How can a small protein cover a greasy groove whose rim is full of charge? That is the problem posed by this RCK N-terminal domain-containing protein from Campylobacterota, where nonpolar side chains on a helix and neighbouring strands lie among lysines, arginines and a glutamate.

Target sequence: MRNLSSIADLILKEEDPTSIESYGVDRLKNHIIVLGYGRLGRKICEKLEAASMQYIAIESNIYNVKEAQKQGKNVIFGNAGKKSILESVNIHEASTVIVALDNMEKLHLVCDILEKMAPRAKIVAKVNRFKEKDALIEEFPHYEIVVGTEQVARGMFEASKVCRI

Starting binder sequence: MSKKEKLKFAEKLIEAMKENDKEVIEEGKKELKKLLKKAEKDGGGDDKKDKKKMLKELLEMLDNYDDDTDEDEIIIFAVFLIILIN

The two are predicted to dock like this:
Amino acid sequence: MRNLSSIADLILKEEDPTSIESYGVDRLKNHIIVLGYGRLGRKICEKLEAASMQYIAIESNIYNVKEAQKQGKNVIFGNAGKKSILESVNIHEASTVIVALDNMEKLHLVCDILEKMAPRAKIVAKVNRFKEKDALIEEFPHYEIVVGTEQVARGMFEASKVCRI
Amino acid sequence: MSKKEKLKFAEKLIEAMKENDKEVIEEGKKELKKLLKKAEKDGGGDDKKDKKKMLKELLEMLDNYDDDTDEDEIIIFAVFLIILIN
Repeated sequence: MRNLSSIADLILKEEDPTSIESYGVDRLKNHIIVLGYGRLGRKICEKLEAASMQYIAIESNIYNVKEAQKQGKNVIFGNAGKKSILESVNIHEASTVIVALDNMEKLHLVCDILEKMAPRAKIVAKVNRFKEKDALIEEFPHYEIVVGTEQVARGMFEASKVCRI
Repeated sequence: MSKKEKLKFAEKLIEAMKENDKEVIEEGKKELKKLLKKAEKDGGGDDKKDKKKMLKELLEMLDNYDDDTDEDEIIIFAVFLIILIN
């Protein structure tokens, strides 16, 4: 059984009025949804903006959301594991969902929900290890998984860069 | 190209960036440039406009690729390439 949050966390994350009213999200169609606005999610959104692609991001850290909204970024506060939050970004009409979550338990929970709520959308998820990709594809064989460098391979890659410099 | 062939192309190019295989990266640039030229000639609809935008961004990322390219940039490239071909 997945437990995502305490009652207090749930109430605070889901009752933020900026998550629903700010962006006219019920008009979005064929847009890209980015789940997570950490280091990678922010960089993905910056590139989407540079490409003039329509997107909206969901982030559960309210301080990251407030900073992003001050800069005019299309980011809302919410728990991507909650049906009501995904509905608020019109997930049924999205063309693509990018899962940029760092926590594998949360990522897996979100993927379970995406199977029900976005069966026609293209799902692209980032994981850190090939073992994580193998596990995820076994359950969700139609997802596209991008693997970051494993810790050992990352060490070899970084050493190569130092030697060149 | 079929979807299977497109995914194979994407995997080969992403792996080449992770391994710094410059020959395969140059082949990928040429292929993406051919796709962009085709998209520019076809013109029209919203899907083709978004495809052109994505192709231009991918080519810029590949033009900026070097031995010092951060892993995040390779991951972002991979995400965008996969979005393009699906």

The binder has 86 residues. Its fourth helix lies in the groove, with the third alongside. Every structure here is predicted, and every verdict on binding is drawn from those predictions, with nothing measured. Each design mutates the best one so far, called the template.

## Design 1

What follows from K53Q/F80Y?

Result: Predicted binding is far weaker. In the template, binder Lys53 hydrogen-bonds to the backbone of target Ser52, and binder Phe80 rests against target Lys47 and Leu48. Burying a new hydroxyl may be costly, but the variant cannot be placed reliably, and either mutation could be responsible.

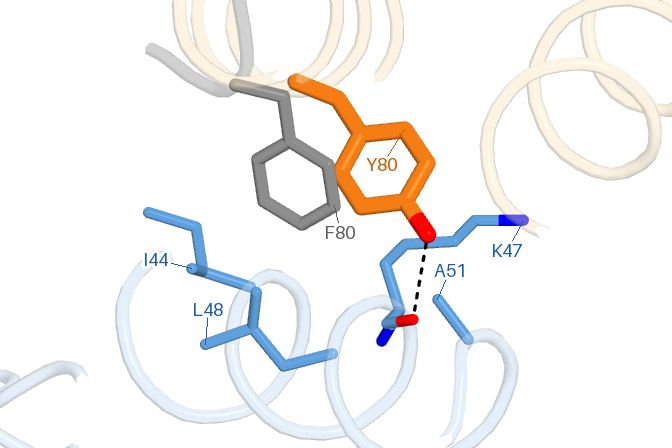
F80Y beside target Ile44, Lys47, Leu48 and Ala51, with the old side chain gray, the new one orange and the target blue. Here and below, any dashes link polar atoms that lie close in one sampled model; the discussion ignores those that don't recur across predictions.

## Design 2

What does L84V do in the fourth helix?

Result: It is predicted to be helpful and enters the template. Neither side chain touches the target steadily, so the effect is presumably indirect. Elsewhere, binder Lys53 now meets target Met53, and binder Asn86 hydrogen-bonds to target Glu144.

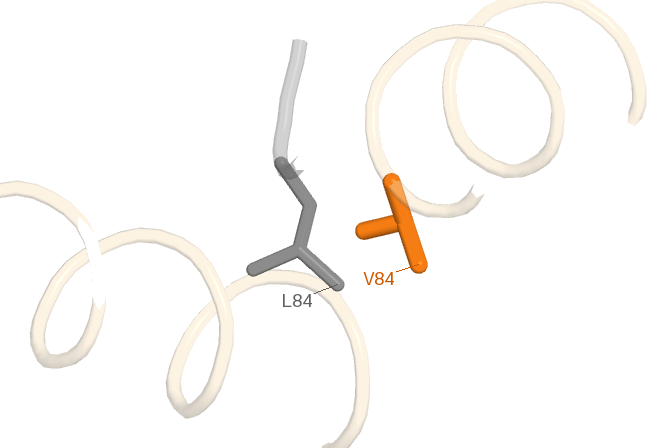
L84V, with no target residue near enough to draw.

## Design 3

How do two aromatics, E11Y/I83F, fare?

Result: The design is predicted to bind worse. Binder Tyr11 gains hydrogen bonds to target Glu144 and Ile145. Position 83, however, trades target Ile98, Val124 and Lys122 for Ile32 and Met53, suggesting that the ring fits the groove floor poorly.

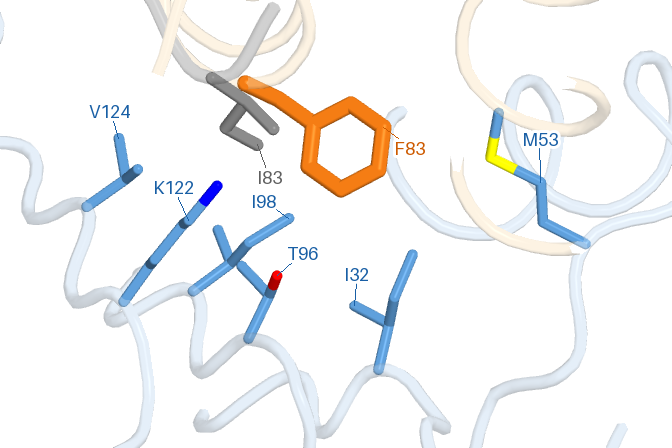
I83F among target Ile32, Met53, Thr96, Ile98, Lys122 and Val124.

## Design 4

And E57D/I76Y?

Result: This is expected to hurt badly. Binder Glu57 had touched target Ala51, while binder Ile76 nestled among target Leu40, Lys43 and Lys47. Tyrosine may be too bulky there, though no dependable model of the complex emerges to show it.

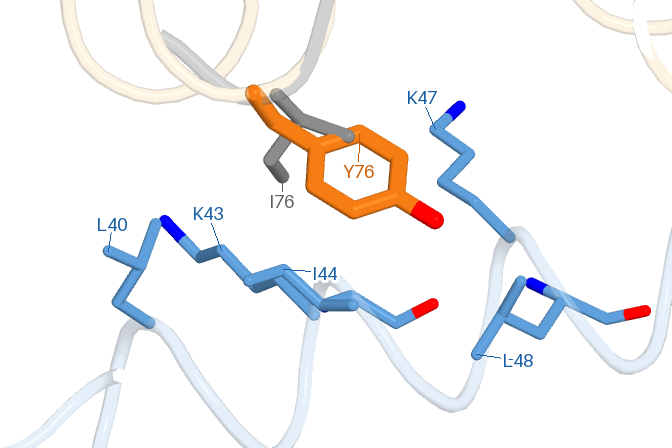
I76Y overlaid on the earlier pose, near target Leu40, Lys43, Ile44 and Lys47.

## Design 5

What about E27K/K53R?

Result: Predicted binding hardly changes, and the template stays. Binder position 27 is off the interface. Arginine at 53 keeps contact with target Met53 but drops the hydrogen bond to Ser52, which therefore seems dispensable.

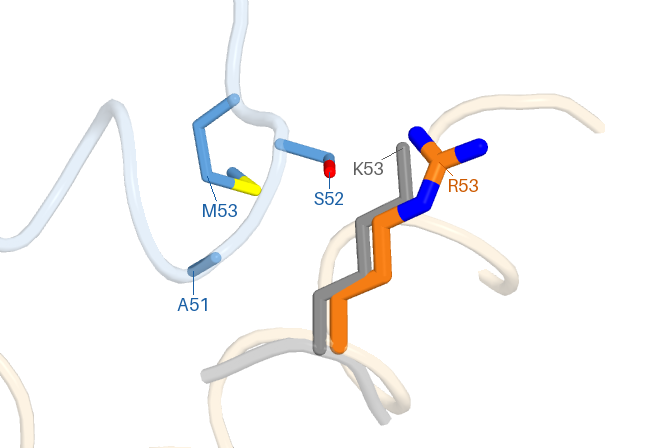
K53R beside target Ala51, Ser52 and Met53.

## Design 6

Does K18F/E73D help or hurt?

Result: The pair is predicted to be harmful. In the first helix, position 18 keeps target Val152 but loses Met156. Binder Asp73, shorter than glutamate, no longer forms a salt bridge with target Lys47. Either loss could matter.

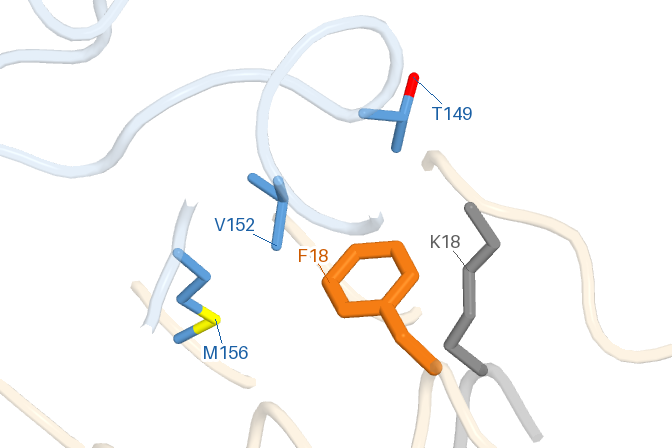
K18F near target Thr149, Val152 and Met156.

## Design 7

What happens at the binder's C-terminal end with I82K/N86Q?

Result: Predicted binding is stronger, and both mutations are kept. Binder Ile82 touched only target Glu144. Lysine pairs with that carboxylate and also lays its long chain along target Ile145 and Val146. Binder Gln86 gives up a hydrogen bond to target Glu144 but reaches Lys122. The credit cannot be divided.

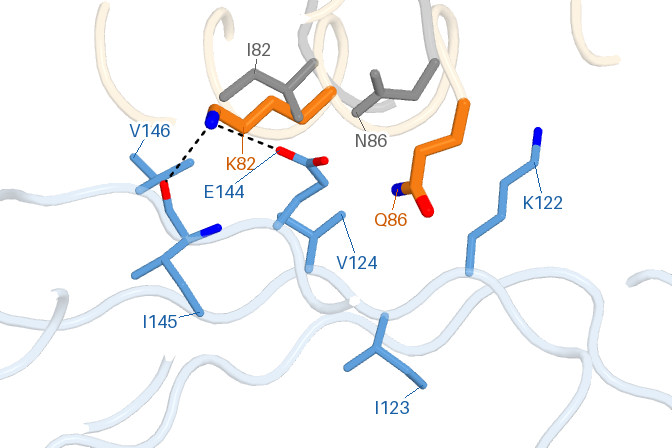
I82K/N86Q against target Lys122, Val124, Glu144, Ile145 and Val146.

## Design 8

Where does N64E/K82Y lead?

Result: It is predicted to be harmless, without displacing the template. Binder Glu64 only grazes target Lys47. Binder Tyr82 loses the salt bridge but still covers target Glu144 and Val146, so packing may suffice here. Binder Glu11 also loses its salt bridge to target Lys133.

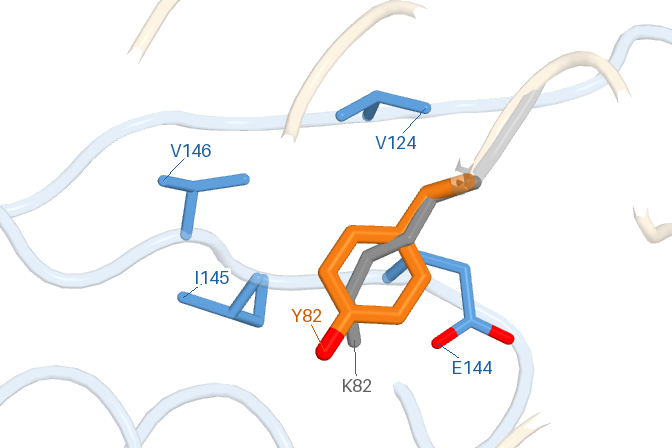
K82Y beside target Val124, Glu144, Ile145 and Val146.

## Design 9

What does proline do at the start of the fourth helix, in E71P?

Result: Predicted binding is about the same, so the template stands. Binder Glu71 merely brushed target Gly148, Thr149 and Gln151, and proline makes no lasting contact. A helix's first turn generally accommodates proline well.

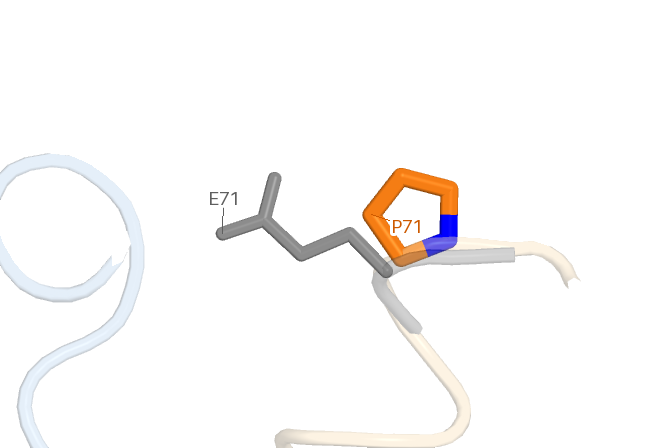
E71P, with the old binder overlaid on the new pose and no target residue close enough to show.

## Design 10

How does E11Y behave alone?

Result: It is expected to hurt. Binder Glu11's salt bridge to target Lys133 disappears, and tyrosine finds no steady partner. Binder Lys18 also loses its hydrogen bond to target Val147. Design 8 shed the same salt bridge without penalty, so that loss is an incomplete explanation.

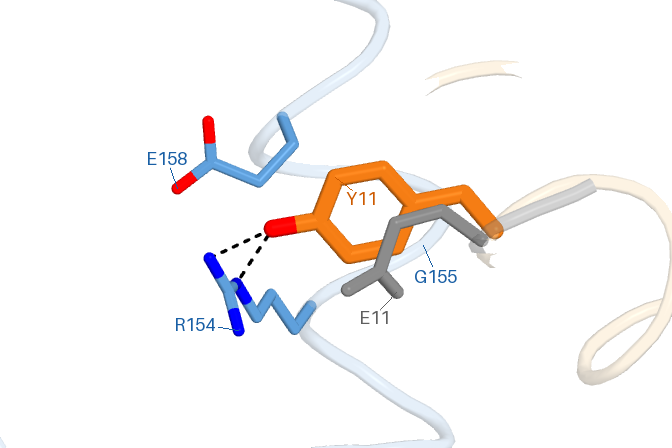
E11Y near target Arg154, Gly155 and Glu158, with the old binder overlaid on the new pose.

## Design 11

What should we expect of D72Y/V79I?

Result: The pair is predicted to be neutral and is not adopted. Position 72 exchanges salt bridges with target Arg39 and Lys43 for packing against both and Leu40, perhaps an even trade. Binder Ile79 touches target Ile98, Val124 and Val146, just as valine did.

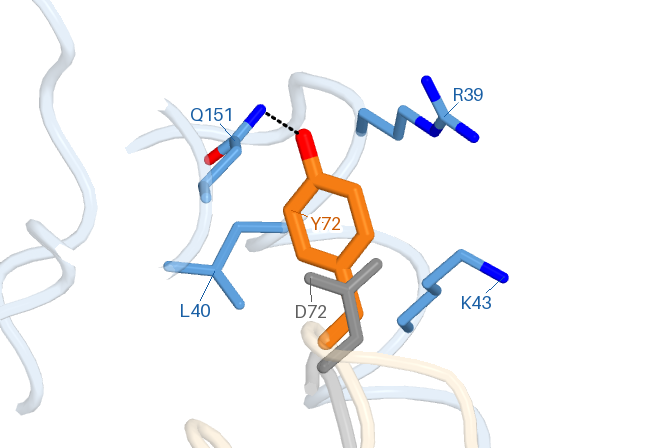
D72Y beside target Arg39, Leu40, Lys43 and Gln151.

## Design 12

What comes of reversing a charge with K38E?

Result: Predicted binding stays level, and the template is unchanged. This position in the binder's second helix has no persistent target contact with either charge.

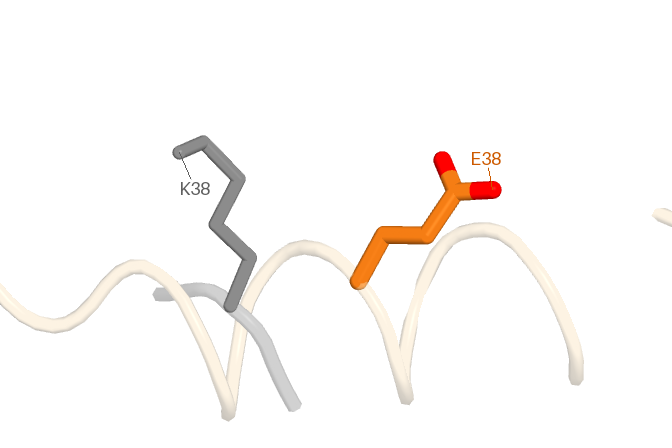
K38E, with no target residue within drawing range.

## Design 13

And K82Y by itself?

Result: It is predicted to be harmless, though lysine remains in the template. Tyrosine loses the salt bridge and target Ile145, keeps Glu144 and Val146, and adds Val124. Both lysine and tyrosine reach target Val146, unlike the original isoleucine, so reach may matter more than charge.

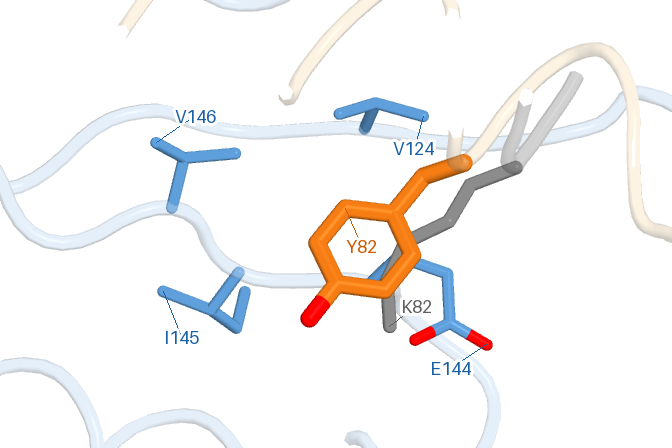
K82Y against target Val124, Glu144, Ile145 and Val146.

## Design 14

What if one side chain grows and another shrinks, in A78L/I83A?

Result: The design is predicted to bind far worse. Binder Ala83 retains its backbone hydrogen bond to target Lys122 but leaves Thr96 and Ile98, probably opening a cavity. Binder Leu78 adds bulk while still touching only target Val146. Both may contribute.

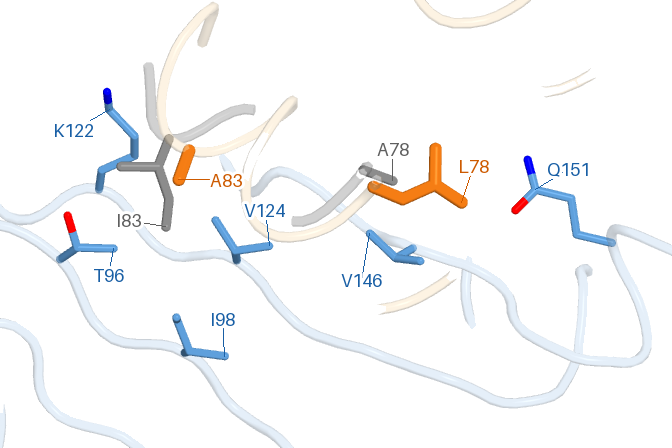
A78L/I83A with target Thr96, Ile98, Lys122, Val124 and Val146.

## Design 15

How does the third helix respond to M54F/E57L?

Result: This design is predicted to bind better and becomes the template. Binder Met54 touched only target Met53, whereas phenylalanine also reaches Ile32 and Leu48. Binder Leu57 settles against target Lys47, which glutamate only skimmed. Binder Ile76 and Phe80 both gain target Ile44. Together the mutations plausibly widen the buried nonpolar surface.

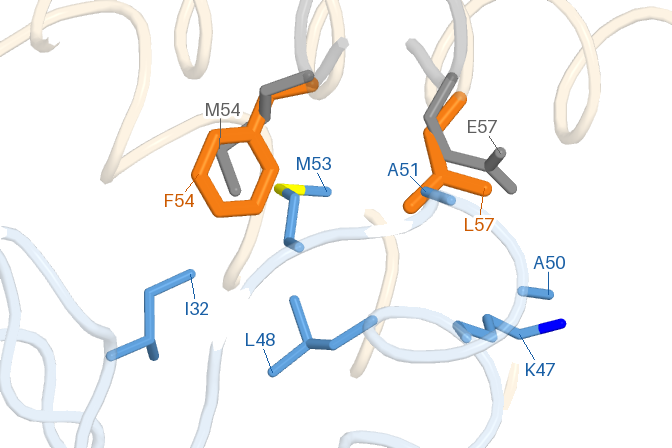
M54F/E57L against target Ile32, Lys47, Leu48, Ala51 and Met53.

## Design 16

What is the effect of L57Q/A78L?

Result: Predicted binding is much weaker. Binder Gln57 loosens the contact with target Lys47, and binder Phe80 loses target Ile44. Binder Leu78 again meets only target Val146. Both designs containing A78L fare very poorly, which suggests crowding, although it is never tested alone.

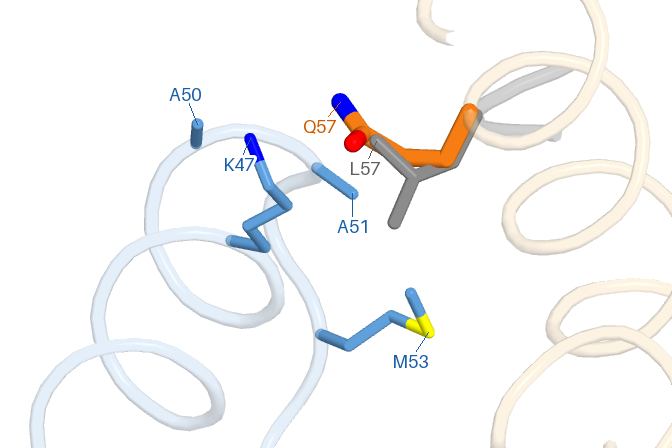
L57Q near target Lys47, Ala50, Ala51 and Met53.

## Design 17

What happens when K18I/D50N removes two charges?

Result: Little change in binding is predicted, and the template holds. Binder Ile18 replaces a hydrogen bond to target Val147 with packing against Gln151, Val152 and Gly155. Binder Asn50 adds hydrogen bonds to target Asn30 and Ser95. Lost polar contacts with target Lys122 and Lys133 may offset these gains.

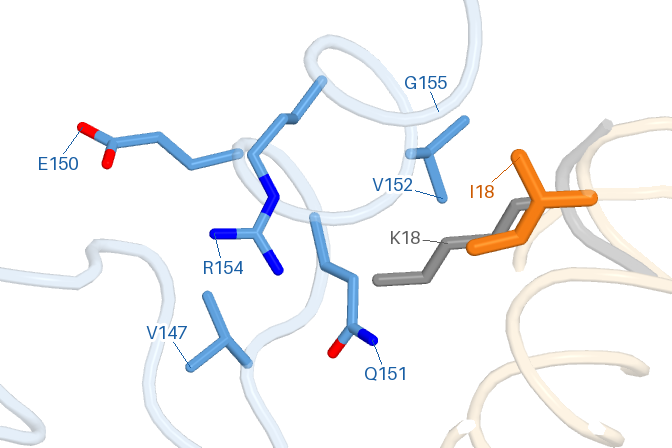
K18I near target Val147, Gln151, Val152 and Gly155.

## Design 18

What does K18I do on its own?

Result: It is predicted to be harmless and is not carried forward. Isoleucine again swaps the bond to target Val147's backbone for contact with Gln151, Val152 and Gly155. The two arrangements seem comparable, implying that D50N also made little difference.

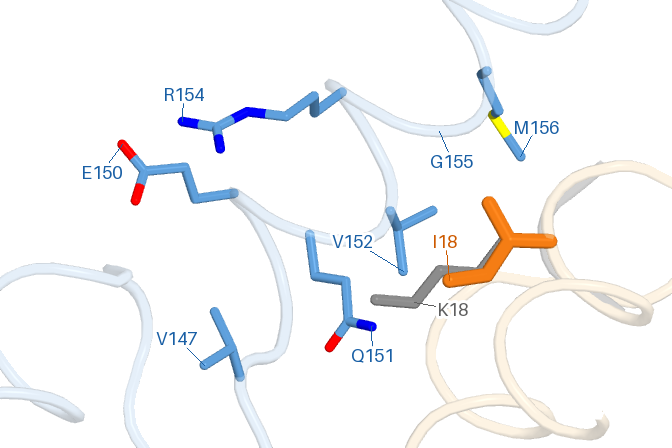
K18I beside target Val147, Gln151, Val152, Gly155 and Met156.

## What this target wants

The best overall is design 15, which carries M54F/E57L/I82K/L84V/N86Q and is predicted to bind far better than the start, with a confidently modelled interface.

Final sequence: MSKKEKLKFAEKLIEAMKENDKEVIEEGKKELKKLLKKAEKDGGGDDKKDKKKFLKLLLEMLDNYDDDTDEDEIIIFAVFLKIVIQ

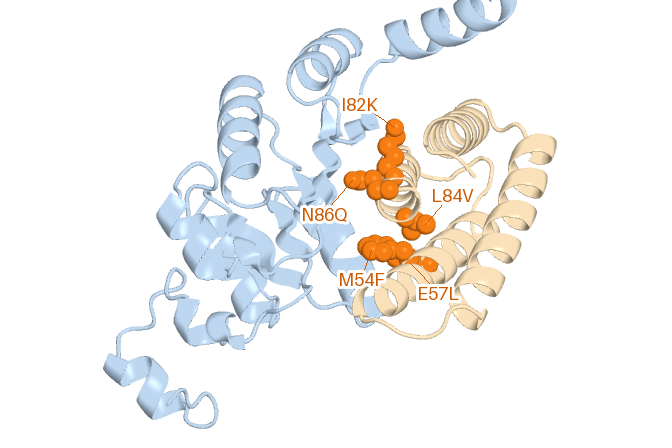
The final complex, with the target pale blue, the binder pale orange and the mutated side chains as orange spheres.

The predictions favor a nonpolar face on the binder's fourth helix. Ile75, Ile76 and Phe80 cover the target helix from Leu40 to Leu48, while binder Ala78, Val79 and Ile83 cover the target strands around Ile98, Val124 and Val146. Binder Phe54 and Leu57 jointly extend this face, and Val84 appears to help indirectly.

At the rim, the predictions favor a long side chain at binder position 82, lysine or tyrosine, accompanied by Gln86, and glutamate over tyrosine at 11. Binder Asp70, Asp72 and Glu73 complement target Arg39, Lys43 and Lys47, although packing can apparently replace polar contacts at binder positions 18 and 72.

The mutations to avoid are chiefly those that resize the core or make it more polar: tyrosine at 76 or 80, leucine at 78, alanine or phenylalanine at 83, and glutamine at 57. Each was tested with a second mutation, so the pattern is firmer than any single warning. The predictions favor a closely fitted nonpolar centre and allow more freedom at the edge.